# Reading a Nanobody Interface, One Substitution at a Time

The target is a CinA C-terminal domain-containing protein from Streptomyces, and the sequence used here may be one domain of it. The binder is a nanobody of 112 residues, a single antibody domain that usually meets its target through three loops. Everything said below about structure or binding is a model's prediction; none of it has been measured in a laboratory.

The target's sequence is: MTDDHAAWGGLEEYADVFLQPALRAVQDLCERRGGKLESLTCDAVPGATGDVVVAATAVVLFRGRRCVFRRGIWPPSHPAATRAAIFASVLEERLLTQVHLLLGDDTSPVAL

The starting binder's sequence is: EVQLVESGGGLVQAGGSLRLSCVASGITIGTYTMAWYRQPPGNERDWVATILRRGNLYADSVKGRFTVSRDNAKNTLYLQMNSLEPEDTATYYCWDYLYGIWGQGTLVTVSS

Residues are numbered straight along each chain, not by an antibody scheme. In the starting design, the first loop includes Gly30, Thr31, Tyr32 and Thr33, the second includes Thr50, Leu52, Arg53 and Arg54, and the third includes Asp96, Tyr97, Leu98 and Gly100. How does this binder sit on the target? The model can't say with confidence, so no starting contact can be trusted. Each step tries one or two substitutions on the best design so far, and only an improvement is carried forward.

## The first and third loops

Does combining Thr33Asp in the first loop with Tyr97Gly in the third bring about stronger binding than that of the best design so far? No, the predicted binding weakens, and the starting design stays. One substitution adds a negative charge, while the other removes a whole aromatic side chain. Neither version has a trustworthy placement, so the contacts can't explain the loss, and the pair can't tell us which change matters more.

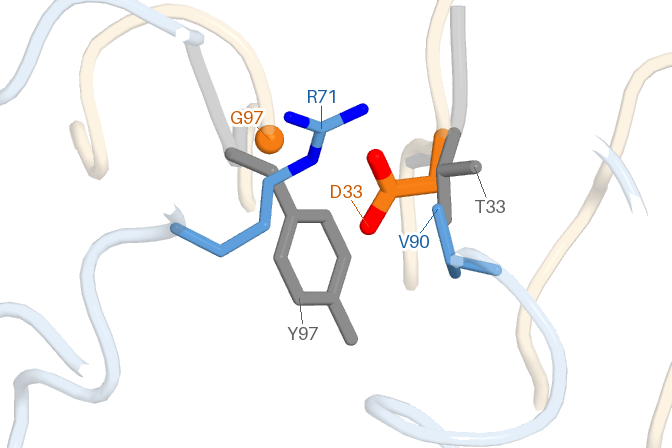
Close-up of Thr33Asp and Tyr97Gly, with the old side chains in gray, the new ones in orange and the target's Arg71 and Val90 in blue. Each close-up shows one of several predicted models, with close polar atoms joined by dashes; a bond that most other predictions lack is treated as absent in the text.

Now take Thr31His with Thr33Arg, two neighbors in the first loop. Rank the pair against the best design so far: which binds the target more strongly? The best design so far does, by prediction, and it is kept. Both substitutions replace a small polar side chain with a larger one, and arginine also brings a positive charge. With no reliable pose before or after, the cause stays open.

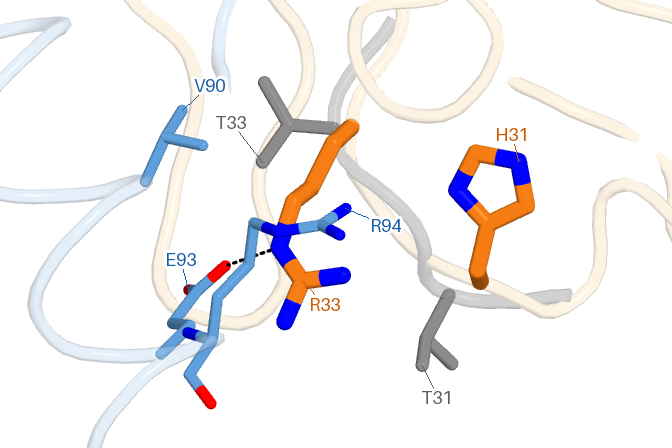
Close-up of Thr31His and Thr33Arg, with the target's Val90, Glu93 and Arg94.

Tyr97Phe is a gentler test of the third loop, since it keeps the aromatic ring and removes only the hydroxyl group. How does it look for binding? Poor: binding is predicted to deteriorate, so Tyr97 remains. The hydroxyl may be worth something here, but the placement is too uncertain to show what it would touch.

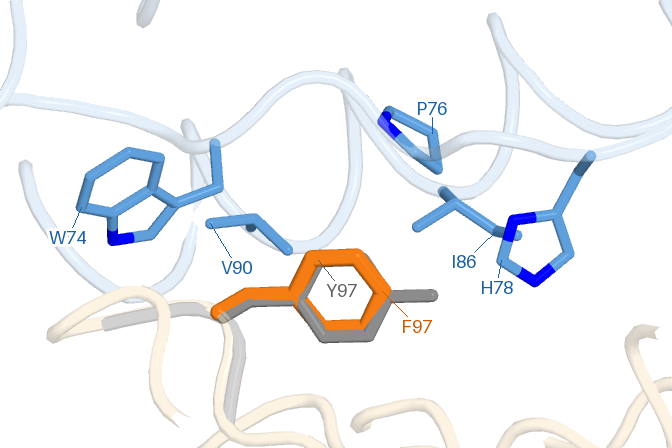
Close-up of Tyr97Phe, with the target's Trp74, Pro76, His78, Ile86 and Val90.

## The second loop enters

Thr50 lies in the second loop. How would you describe the impact of Thr50Leu on binding? Negative, most likely, and the starting design carries on. Leucine is larger and greasier than threonine and has no hydroxyl. Whether size or lost polarity is to blame can't be read from the model, which places neither version confidently.

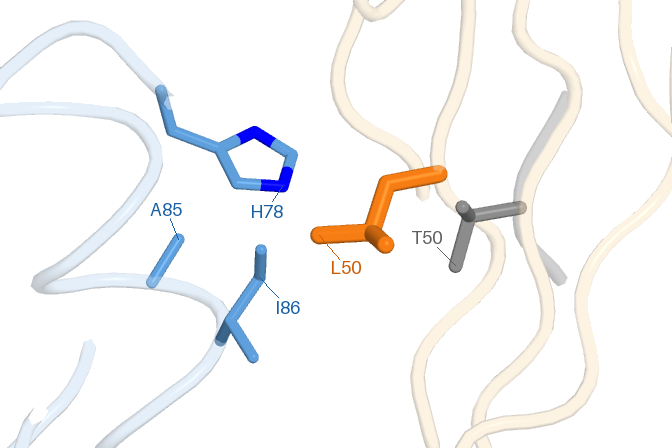
Close-up of Thr50Leu, with the target's His78, Ala85 and Ile86.

Back in the first loop, would Thr33Lys have the binder hold onto the target more firmly? No, less firmly, according to the prediction, and Thr33 stays. The substitution trades a short, neutral side chain for a long, positively charged one. No dependable contacts exist on either side of the comparison, so the reason is unresolved.

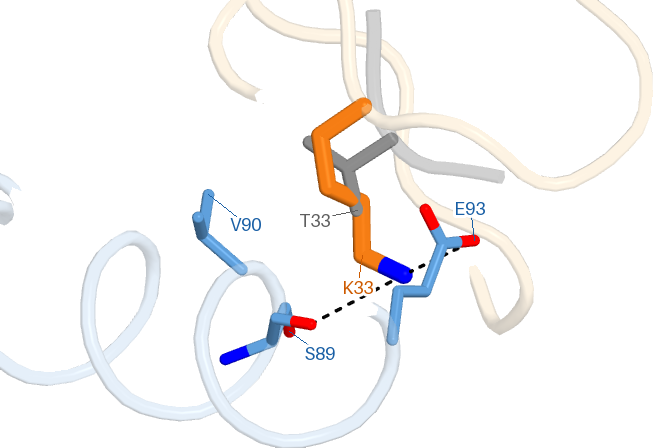
Close-up of Thr33Lys, with the target's Ser89, Val90 and Glu93.

How would Tyr97Arg, in the third loop, change the interaction with the target? It would weaken it, the model predicts, so the tyrosine is retained. Arginine is long enough to reach far, but it gives up the aromatic ring and adds a positive charge. Once more, the pose is too unsure to supply an explanation.

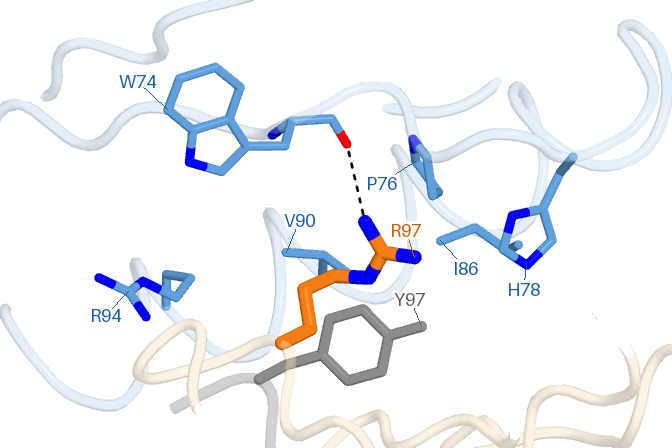
Close-up of Tyr97Arg, with the target's Trp74, Pro76, His78, Ile86, Val90 and Arg94.

Does Tyr97Ile bring about stronger binding than that of the best design so far? No, binding is expected to weaken, and the design is left unchanged. Isoleucine is greasy but has neither ring nor hydroxyl. If grease alone were enough at this position, it might have served; the missing contacts keep that thought tentative.

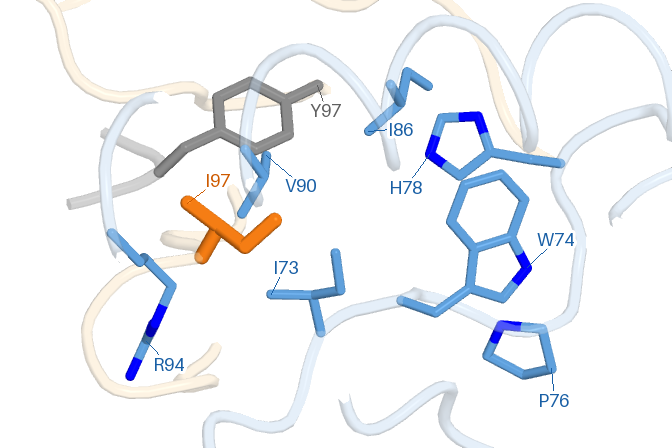
Close-up of Tyr97Ile, with the target's Ile73, Trp74, Pro76, His78, Ile86, Val90 and Arg94.

Thr33Arg appeared earlier beside a second substitution, and here it stands alone. Rank it against the best design so far: which binds the target more strongly? The best design so far is predicted to, and it stays in place. Arginine at position 33 is therefore unfavorable even without His31, although the unplaced interface doesn't reveal why.

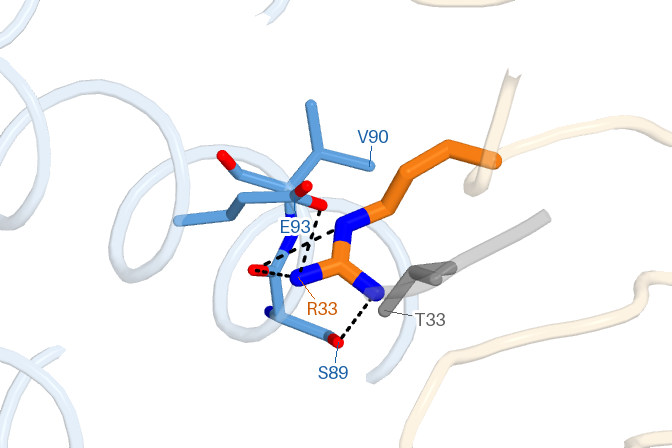
Close-up of Thr33Arg, with the target's Ser89, Val90 and Glu93.

In the second loop, Thr50Phe and Leu52Tyr are made together. How does this pair look for binding? Poor; the computed binding deteriorates, and both original residues stay. Two bulky aromatic rings replace smaller side chains, and crowding is one possibility. The model has no firm pose to support it, and the two effects can't be separated.

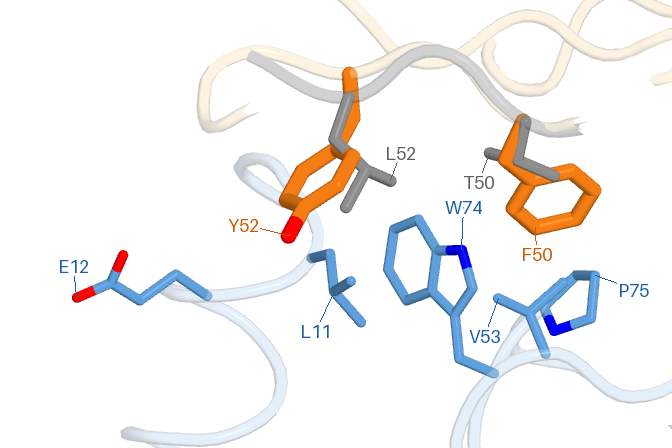
Close-up of Thr50Phe and Leu52Tyr, with the target's Leu11, Glu12, Val53, Trp74 and Pro75.

How would you describe the impact of Tyr97Leu on binding? Negative, most likely, so the third loop keeps its tyrosine. Leucine, like isoleucine, offers grease without a ring or a hydroxyl. That fits the idea that this position needs more than a greasy side chain, but no reliable contact is available to confirm it.

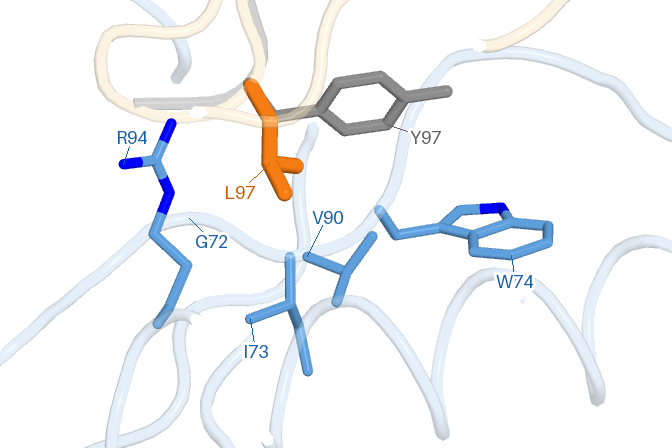
Close-up of Tyr97Leu, with the target's Gly72, Ile73, Trp74, Val90 and Arg94.

## Glycines 30 and 100, and their neighbors

Gly30 is in the first loop and Gly100 in the third, and neither has a side chain to offer. Had Gly30Glu and Gly100Glu been chosen together, would the binder have held onto the target more firmly? Yes, more firmly, by prediction, and this pair becomes the best design so far. Glu100 now forms a salt bridge with the target's Arg71, a natural match of opposite charges that may contribute to the gain. Glu30 makes no steady contact with the target. Even so, the two arrive together, so neither can be given the credit.

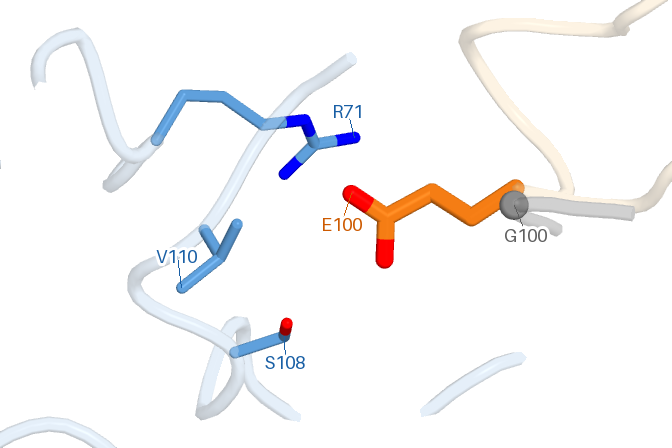
Close-up of Gly100Glu, with the target's Arg71, Ser108 and Val110.

With contacts now visible, position 33 can be read more closely. How would Thr33Glu change the interaction with the target? It would weaken it, the model suggests, and Thr33 is kept. Threonine hydrogen-bonds to the target's Ser89 and Glu93 and packs against Val90, while its backbone also hydrogen-bonds to Glu93. Glutamate keeps the Ser89 bond but sits close to Glu93, where like charges probably repel. The pose shifts too: the binder's Arg53 gains a salt bridge with Glu93, and Leu52 loses its packing on Ala85.

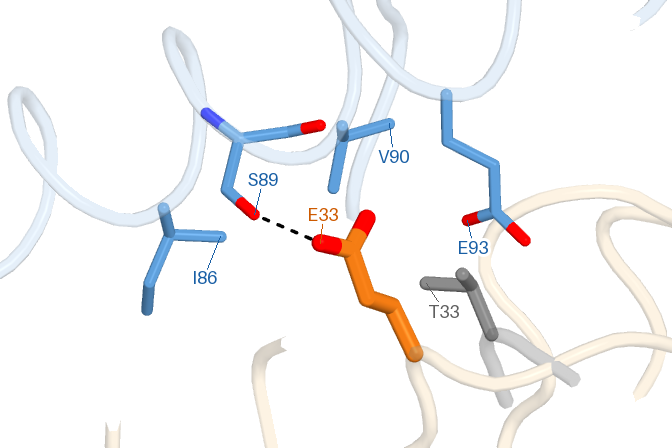
Close-up of Thr33Glu, with the target's Ile86, Ser89, Val90 and Glu93.

Does Tyr97Phe, tried again on this new background, bring about stronger binding than that of the best design so far? No, predicted binding weakens, and the tyrosine holds its place. Tyr97 hydrogen-bonds to the target's His78 and packs on His78, Ile86 and Val90. Phe97 keeps the packing on Ile86 and Val90 and gains a backbone hydrogen bond to Arg94, but loses both contacts with His78. The missing hydroxyl plausibly accounts for the lost hydrogen bond.

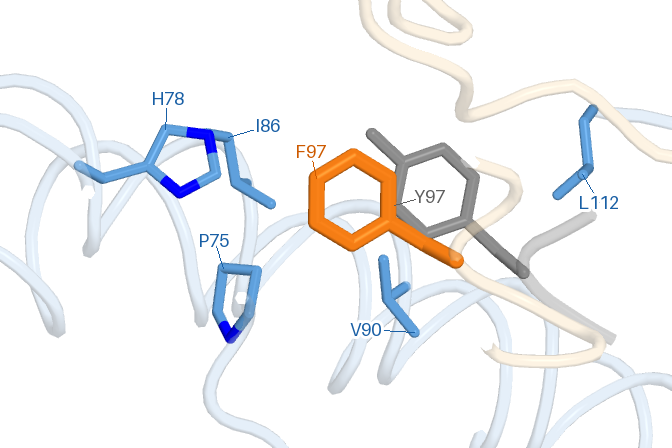
Close-up of Tyr97Phe, with the target's Pro75, His78, Ile86, Val90 and Leu112.

## Position 32 and the second loop

Tyr32, in the first loop, meets the target only through a backbone hydrogen bond to Glu93. Rank Tyr32Lys against the best design so far: which binds the target more strongly? The variant appears far stronger in the prediction, and it is carried forward. Lys32 packs on Glu93 and forms a salt bridge with it, so opposite charge is a likely source of the gain. The change isn't free of losses. As the pose shifts, Thr33 loses its side-chain hydrogen bond to Glu93, Ile29 its packing on Thr97 and Leu52 its packing on Ala85. Leu98 gains a backbone hydrogen bond to Arg71, while two like-charge pairs draw close: the binder's Arg54 with the target's Arg33, and the binder's Asp96 with Glu93.

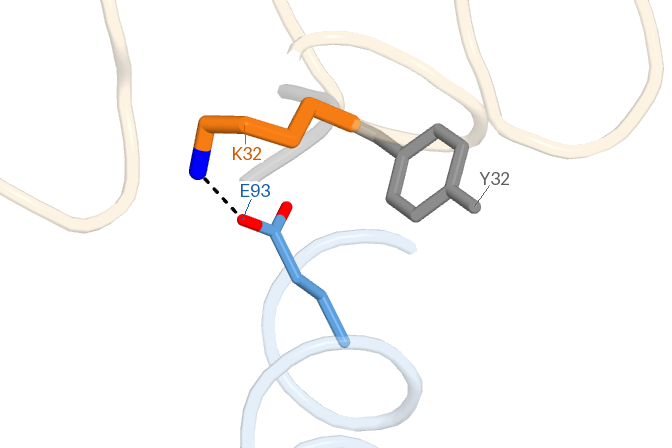
Close-up of Tyr32Lys, with the target's Glu93.

Arg53 sits in the second loop. How does Arg53Gly look for binding? Unremarkable, with predicted binding about the same, so the arginine stays. Arg53 makes a salt bridge with the target's Glu92, packs on it and offers a backbone hydrogen bond to Ser89, but it also lies near the like-charged Arg33. Gly53 has only a faint contact with Ser89, and the binder's Arg54 loses both its salt bridge with Glu92 and its closeness to Arg33. Perhaps the lost attraction and the relieved repulsion roughly cancel.

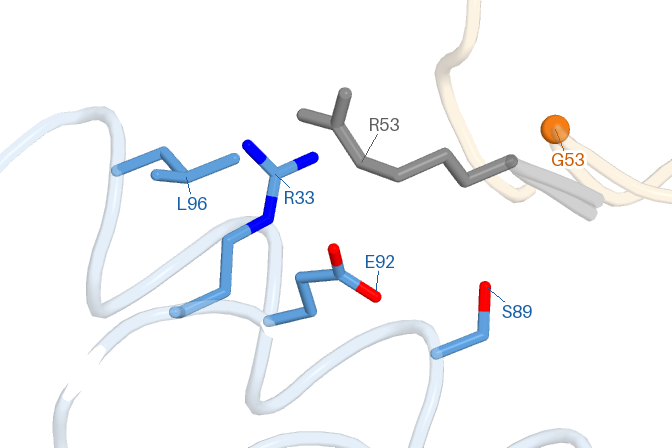
Close-up of Arg53Gly, with the target's Arg33, Ser89, Glu92 and Leu96.

Next come Thr50Val and Leu52Val, again as a pair in the second loop. How would you describe their impact on binding? Strongly negative, most likely, and neither is kept. Oddly, the local contacts look unchanged: position 50 still packs on the target's Ile86, and position 52 on Ile86 and Ser89. The losses appear in the third loop, where Leu98 gives up its backbone hydrogen bond to Arg71 and its packing on Val90, and Asp96 is no longer close to Glu93. These contacts don't show how the pair causes those losses, or which valine is responsible.

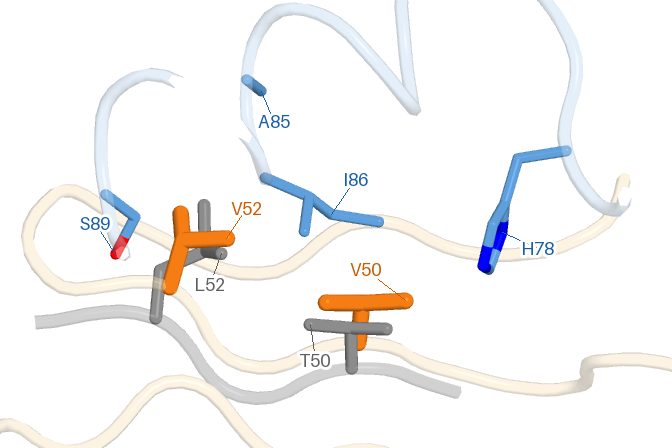
Close-up of Thr50Val and Leu52Val, with the target's His78, Ala85, Ile86 and Ser89.

Had Tyr97Arg been chosen on this background, would the binder have held onto the target more firmly? No, far less firmly, by prediction, and Tyr97 stays. The tyrosine's hydrogen bond to His78 and its packing on His78, Ile86 and Val90 give way to an interface the model can't place with confidence. A charged side chain without a ring is probably a poor replacement beside greasy Ile86 and Val90.

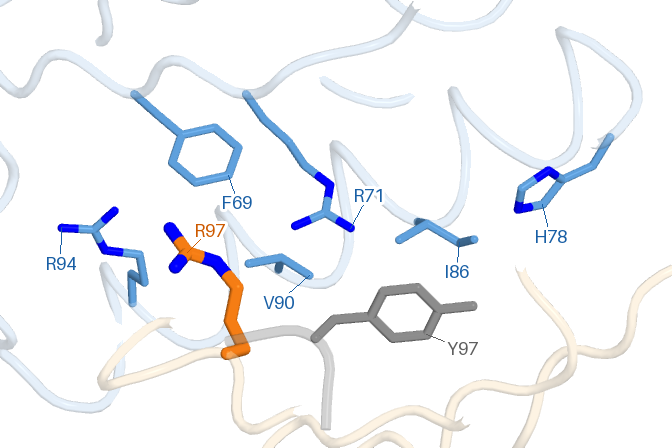
Close-up of Tyr97Arg, with the target's Phe69, Arg71, His78, Ile86, Val90 and Arg94.

How would Leu52Met, in the second loop, change the interaction with the target? It would strengthen it, the model predicts, and methionine joins the best design so far. Met52 packs on the target's Ile86 and Ser89, just as Leu52 does. What changes is nearby: the binder's Leu57 now packs on Ile86 as well. That extra greasy contact may help, though it is thin evidence for the improvement.

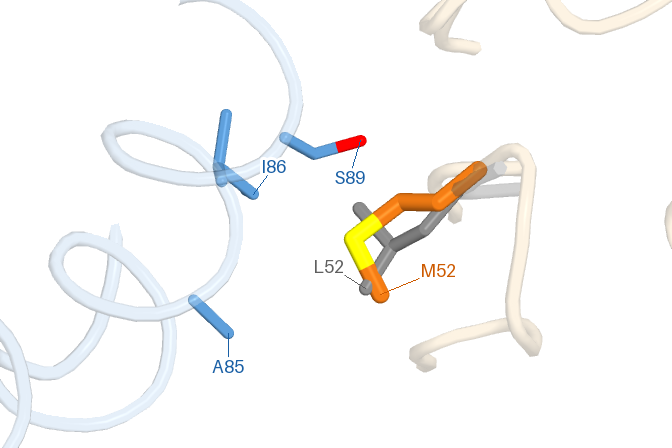
Close-up of Leu52Met, with the target's Ala85, Ile86 and Ser89.

The overall best design therefore carries Gly30Glu, Tyr32Lys, Leu52Met and Gly100Glu. It is predicted to bind far better than the starting design, and its modelled interface is confident.

The final binder's sequence is: EVQLVESGGGLVQAGGSLRLSCVASGITIETKTMAWYRQPPGNERDWVATIMRRGNLYADSVKGRFTVSRDNAKNTLYLQMNSLEPEDTATYYCWDYLYEIWGQGTLVTVSS

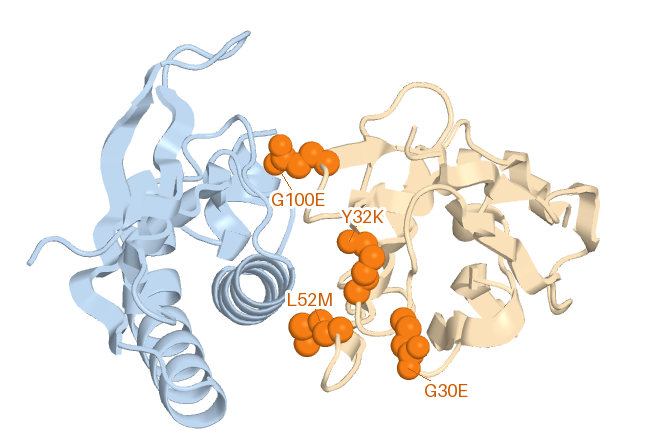
The whole final complex, with the target in pale blue, the binder in pale orange and the side chains that differ from the start shown as orange spheres.

## What this target wants from a binder

The predictions favor a binder that answers the target's charges while filling its greasy patch. On the charged side, position 32 suits a positive side chain facing Glu93: lysine there brings the clearest single gain. Position 100 appears to suit a negative one facing Arg71, though Glu100 was only tested together with Glu30. Arg53 and Arg54 both form salt bridges with Glu92, yet glycine at 53 costs little, so that position looks tolerant.

On the greasy side, Tyr97 is the steadiest lesson. Phenylalanine, isoleucine, leucine and arginine are all predicted to be worse there, as is glycine in its one paired test. The favored side chain combines an aromatic ring for Ile86 and Val90 with a hydroxyl, and hydrogen-bonds to His78. Methionine is the best choice tested at 52, packing on Ile86 and Ser89. Around it, Trp47 packs on His78, Pro79 and Thr82, and Leu57 on Thr82 and Ile86, though neither was varied.

Position 33 favors a small, neutral, polar residue: threonine outdoes lysine, arginine and glutamate, and also aspartate in a paired test. Threonine is likewise the safe choice at 50, where leucine alone is unfavorable and phenylalanine and valine fail in pairs. What the predictions advise against is negative charge at 33 beside Glu93, the loss of Tyr97, and valine at 50 and 52 together.